The target is a bacterial histidine kinase dimerization/phospho-acceptor domain-containing protein.

Target sequence: MDYLLKVLSRDMHDNVKHYRNMQEEYREYIEMWVHEIKTPIASTKLLIENNNNEITRKIDTQIDRIENFVEQVLYYSRSDE

Starting binder sequence: SEKEIIKYLSEILEPLERLAEPMLALLEFRGKEGSRPYRRYKRVLKRIRRLRRFVEENMDDDDANDEILEEFYDFFEELANQ

In silico complex, binder last:
Amino acid sequence: MDYLLKVLSRDMHDNVKHYRNMQEEYREYIEMWVHEIKTPIASTKLLIENNNNEITRKIDTQIDRIENFVEQVLYYSRSDE
Amino acid sequence: SEKEIIKYLSEILEPLERLAEPMLALLEFRGKEGSRPYRRYKRVLKRIRRLRRFVEENMDDDDANDEILEEFYDFFEELANQ
């Protein structure tokens, strides 16, 4: 019985480690795409400064909502167990 | 130009899709299917995919630029209402 309990305990520990590694891989993947969003947002803001009209100004008022959405994604990726 | 703005706005959509997909998988893994954030990411993912298709279908038509920009504005407004 003690040997069987040790084997089962080690197997449960390995499953927890696998799940933790998989969640960490998802987090790293999410962080990569967060960085990929920042460049086109910045480029868009610069272009709007040089092409300011009615529709581009409307977009400029809303583009920060993407950044808020991205921050919420990061929050959920880090905080929920 | 408006076309350049559309180009960079379109480059935001793929990273957003790549954020929403793994978040759905992560929430499913954590047993949170049907939760409020799960429904939000699922709705956002559907909207992103629809917007990407619309842009791809109309990007070569310069007469469609204002309509494309309005679709982006509507999408960003929808993100705010979540």

All structures and binding effects described here are computed predictions, not experimental measurements.

Trial 1 makes E14→R and F76→L in the starting binder, the first parent, and predicted binding is essentially unchanged. In the binder's third helix, F76 lies against target I59, Q62, I63 and I66; the smaller leucine reaches only Q62 and I66. In the first helix, R14 rests on target W33, which the glutamate only grazes. The gain may offset the loss, or both may matter little. Neither mutation is kept.

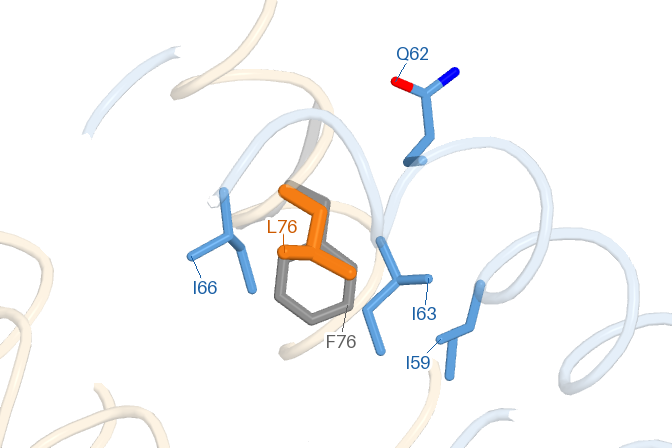
F76→L beside target I59, Q62, I63 and I66, with the old side chain gray, the new one orange and target residues blue. The close-ups each come from a single predicted structure, whose polar contacts are dashed; only those that persist from model to model count as bonds in the text.

Trial 2 combines I12→M, R30→N and P37→A, which are predicted to weaken binding and are discarded. Methionine at binder position 12 retains target P40 and I41 but exchanges I37 and I66 for T44 and I63. Binder N30 hydrogen-bonds to target Y19 and Q23 instead of the Y76 backbone, and binder A37 gives up the proline's contact with Y76. Altered nonpolar packing could be the cost, though the three effects cannot be separated here.

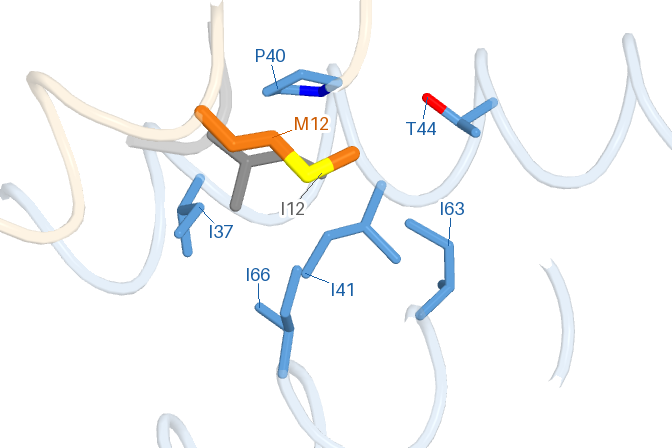
I12→M among target I37, P40, I41, T44, I63 and I66.

In trial 3, E11→Q leaves predicted binding about the same. The neutral amide in the first helix settles closer to target P40 than the glutamate does, while binder F29 loses touch with target Q23. The parent stays.

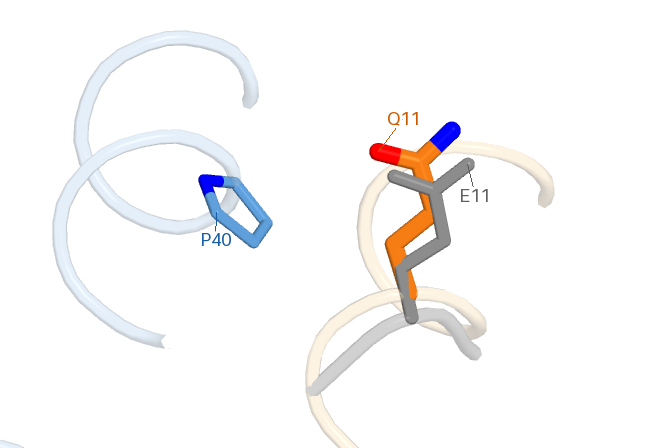
E11→Q next to target P40.

Trial 4 introduces L26→I, V44→P and L69→N, a set predicted to weaken binding greatly. In the parent, L26 meets target Q23 and Y26, V44 meets target F69, and L69 covers target I55 and I59. The mutant cannot be placed reliably on the target, so its contacts are unknown. Proline may disrupt the second helix, asparagine puts a polar group at a nonpolar site, and isoleucine changes the side chain's shape. All three are dropped.

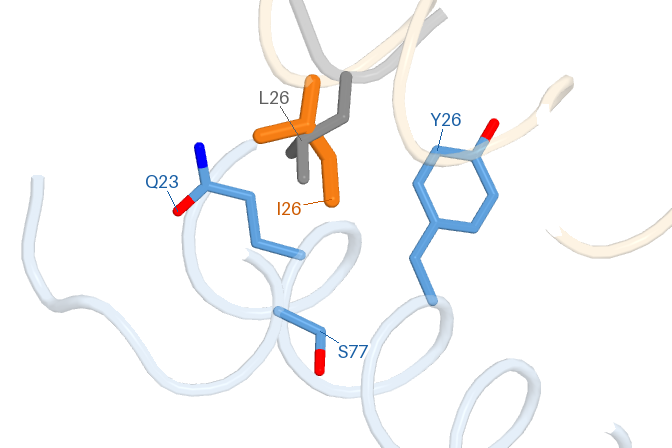
L26→I with target Q23, Y26 and S77.

Trial 5 alters the third helix with E70→K, Y73→W and L79→A, and binding is predicted to weaken sharply. Again no dependable bound arrangement emerges. The parent's E70 forms a salt bridge with target K58, which lysine would probably repel. Tryptophan may fit poorly where binder Y73 meets target K58, I59 and Q62, and alanine is unlikely to reach target I66 and F69 as leucine does. The parent is retained.

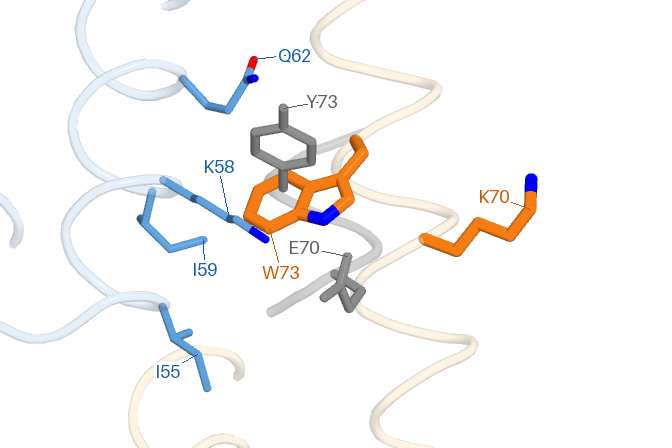
Y73→W and E70→K with target I55, K58, I59 and Q62.

The mutations of trial 6, E4→D and R40→K, have little predicted effect and are not kept. Both preserve charge. Either acid at binder position 4 only brushes target L47, and lysine in the second helix reproduces the arginine's contact with target F69 and hydrogen bond to Q72.

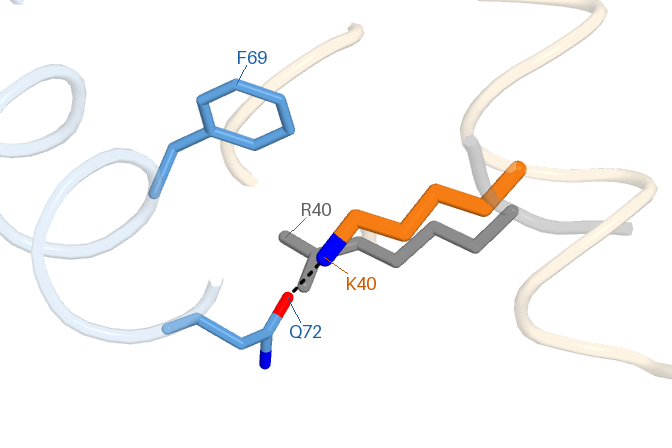
R40→K beside target F69 and Q72.

Trial 7 pairs P15→R with F29→V and is predicted to strengthen binding. Binder R15 keeps the proline's contacts with target W33 and I37, and adds a salt bridge to E36 and a hydrogen bond to its backbone. Replacing proline may also steady the first helix. Farther along that helix, V29 retains target Y19 and Q23 and trades M22 for Y26. Either mutation could supply the benefit, and both pass into the new parent.

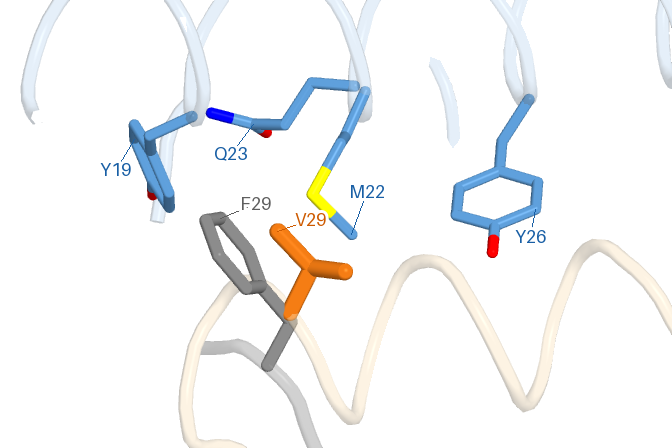
F29→V among target Y19, M22, Q23 and Y26.

In trial 8, L9→F and L26→I are predicted to weaken binding substantially. Binder L9 spans target T44 and I59, whereas phenylalanine holds only I59. Binder L26 reaches target Q23, Y26 and S77, whereas isoleucine holds only Y26. The binder shifts, and its I5 leaves target I48 and N51. A bulky ring or a branch next to the backbone may fit poorly where leucine sits, despite being nonpolar too. Neither is carried forward.

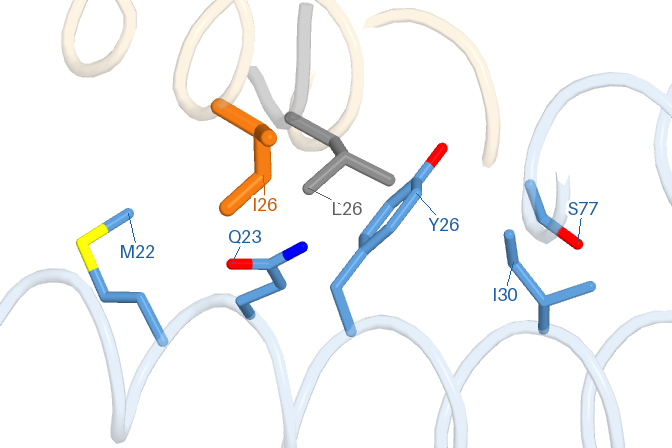
L26→I with target M22, Q23, Y26, I30 and S77.

Trial 9 tests E4→I and L79→V, with no appreciable change in predicted binding. Binder I4 makes fuller contact with target L47, and V79, near the end of the third helix, touches target I66 as well as F69. Extra nonpolar contact near the binder's termini seems to offer little, and the parent stands.

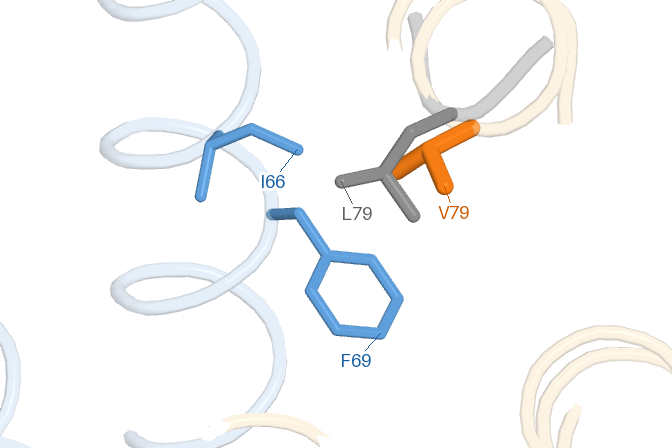
L79→V beside target I66 and F69.

Trial 10 reverses a charge with K32→E, and predicted binding holds level. Neither side chain in this binder loop makes a lasting contact with the target, which probably explains the tolerance. A salt bridge appears between binder R30 and target D80 without evident benefit, and the mutation is set aside.

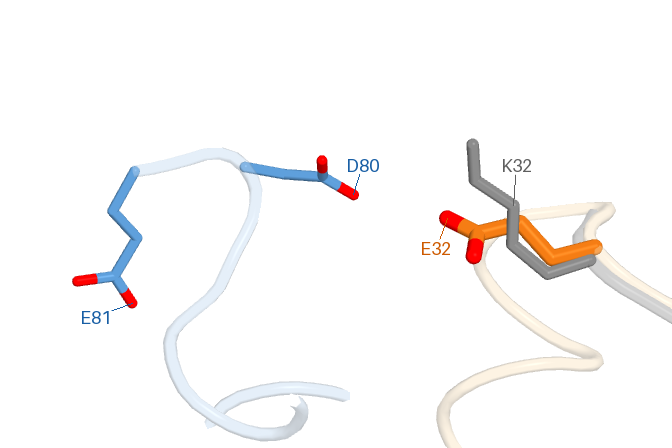
K32→E with target D80 and E81.

With R15→L and V44→T, trial 11 is predicted to bind much as the parent does. Binder L15 still lies against target W33, E36 and I37, but cannot form the arginine's salt bridge or hydrogen bond. Binder T44, similar in shape to valine, keeps target F69. This suggests that the polar bonds of binder R15 are dispensable when its packing is preserved. The parent is unchanged.

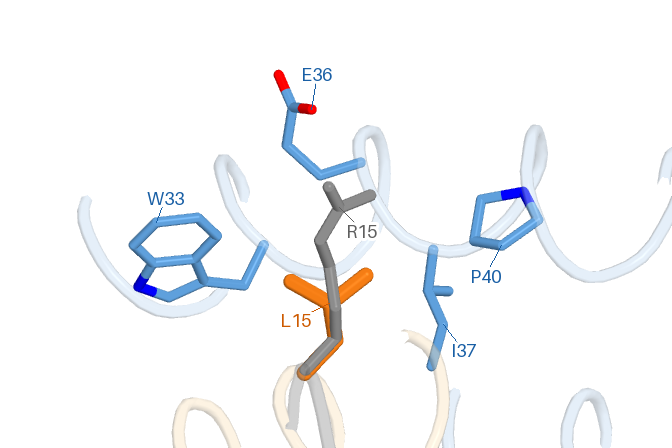
R15→L among target W33, E36, I37 and P40.

Trial 12 brings together I5→V, R40→L and E70→T, and predicted binding scarcely moves. Binder V5 keeps target L47 and I48 but loses N51. Binder L40 gives up the hydrogen bond to target Q72 and meets Y3 and L4, while binder T70 forfeits the salt bridge to target K58. The binder repositions, bringing its L9 against target I63, so new contacts may compensate for those lost. None of the mutations is adopted.

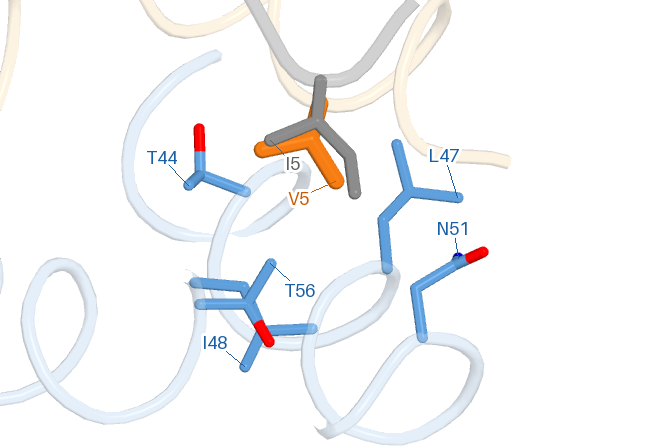
I5→V with target T44, L47, I48, N51 and T56.

Trial 13 makes the single mutation M23→A, which is predicted to strengthen binding. The methionine extends from the first helix to target I30, V73, Y76 and S77; alanine only skims I30 and V73. Binder Y41 also loses target Y76, so the contacts do not explain the gain. Methionine may be crowded here, or alanine may help through its strong preference for helices. A23 joins the parent.

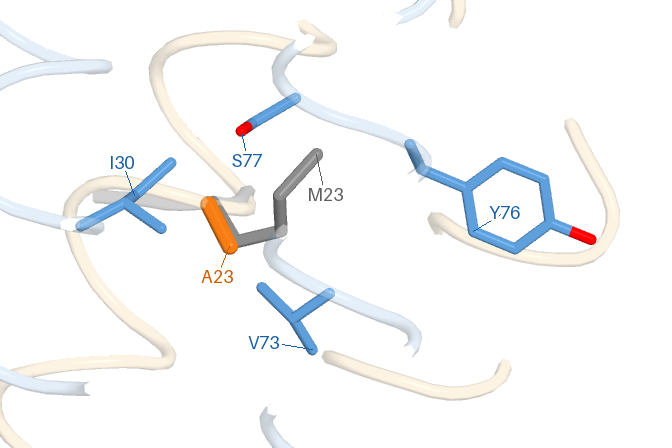
M23→A facing target I30, V73, Y76 and S77.

In trial 14, S1→Y and E70→Y are predicted to weaken binding. Binder Y1 leans on target N51 and hydrogen-bonds to its backbone, but binder I5 loses target I48 and N51. Binder Y70 keeps target I55 without the salt bridge to K58. Since trial 12 tolerates losing that bridge, the bulk of the new rings or the disturbed packing near the binder's N-terminus may matter more. Both tyrosines are rejected.

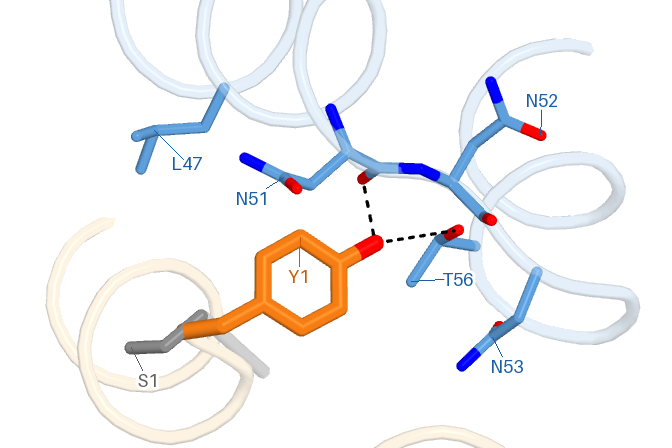
S1→Y with target L47, N51, N52, N53 and T56.

Trial 15 applies R30→N alone, and predicted binding is comparable to the parent's. At the end of the first helix, asparagine preserves the hydrogen bond to target Q23 but loses those to the backbone of Y76 and S77. These bonds appear to contribute little on balance, which points toward I12→M or P37→A as the liability in trial 2, although the parent differs. Arginine stays.

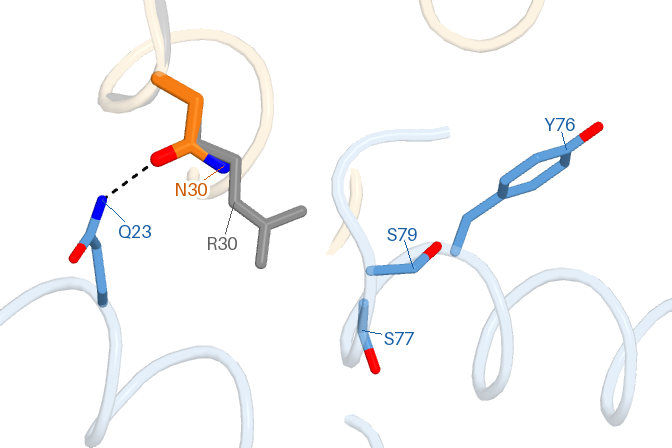
R30→N with target Q23, Y76, S77 and S79.

Trial 16, with E4→Y and P22→Q, makes no clear difference to predicted binding. Binder Y4 has only a glancing contact with target L47. Binder P22 sits against target Y26, Y29 and I30, while glutamine retains just Y29. Binder L26 picks up target I30, and removing a helical proline may also offset the lost packing. The pair is not carried forward.

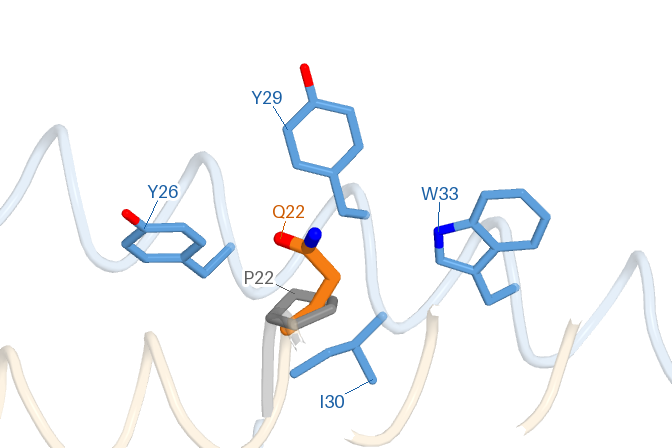
P22→Q among target Y26, Y29, I30 and W33.

Trial 17 changes the middle of the first helix with R18→K, L19→I and P22→G, and binding is predicted to strengthen. Binder K18 adds target Y29 to its contact with W33. Binder I19 keeps target W33, V34, V70 and V73 but releases I30, and binder G22 scarcely reaches the surface the proline covers. The salt bridge from binder R15 to target E36 disappears. Contacts alone give no clear explanation; the helix may seat more comfortably, but no single mutation can be credited. All three are kept.

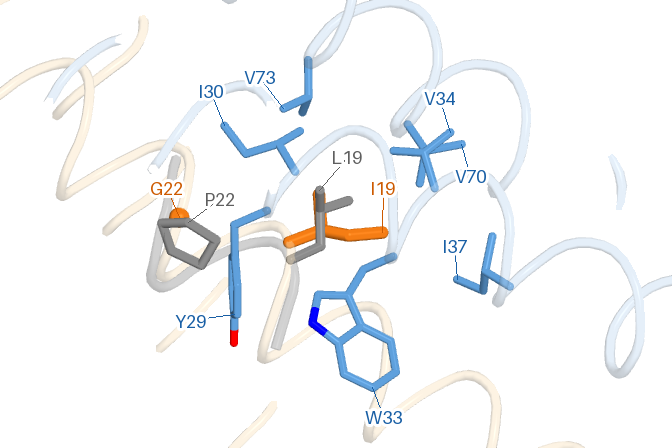
L19→I and P22→G with target Y29, I30, W33, V34, I37, V70 and V73.

The design from trial 17 is the best overall and is predicted to bind far more strongly than the starting binder. It carries P15→R, R18→K, L19→I, P22→G, M23→A and F29→V, all in the first helix.

Final binder sequence: SEKEIIKYLSEILERLEKIAEGALALLEVRGKEGSRPYRRYKRVLKRIRRLRRFVEENMDDDDANDEILEEFYDFFEELANQ

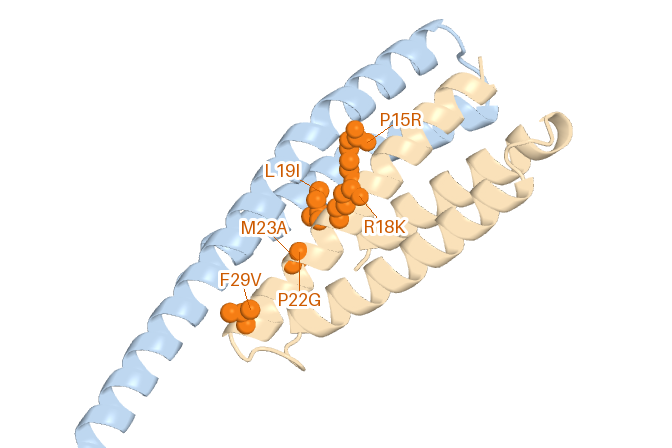
The final complex, with the target pale blue, the binder pale orange and side chains that differ from the start as orange spheres.

Against this target, the predictions favor a long helix that lays a closely fitted nonpolar stripe along the target's helices. Binder I5, Y8, L9 and I12 cover the target surface from I37 to I48. Aliphatic residues at binder positions 16 and 19 bridge the target's W33–I37 and I66–V73 segments, and binder L26 and V29 meet target Q23 and Y26. The other helices add support, with binder Y41, V44 and L79 around target F69, and binder L69, Y73 and F76 along target I55 to I66.

Alanine over methionine at binder position 23 is the one gain traced to a single mutation. Arginine at 15, lysine at 18 and glycine at 22 are favored within combinations, and leucine seems to serve equally at 15. Individual salt bridges and hydrogen bonds from binder positions 15, 30, 40 and 70 appear replaceable.

The predictions disfavor combinations that reshape the binder's L9, I12 or L26, put proline at 44 and a polar residue at 69, or place tyrosines at 1 and 70. They also disfavor lysine opposite target K58 alongside a larger ring at binder position 73 and alanine at 79. These cautions rest on grouped mutations, but together they suggest that the fit of the nonpolar surface matters more than added bulk or extra polar bonds.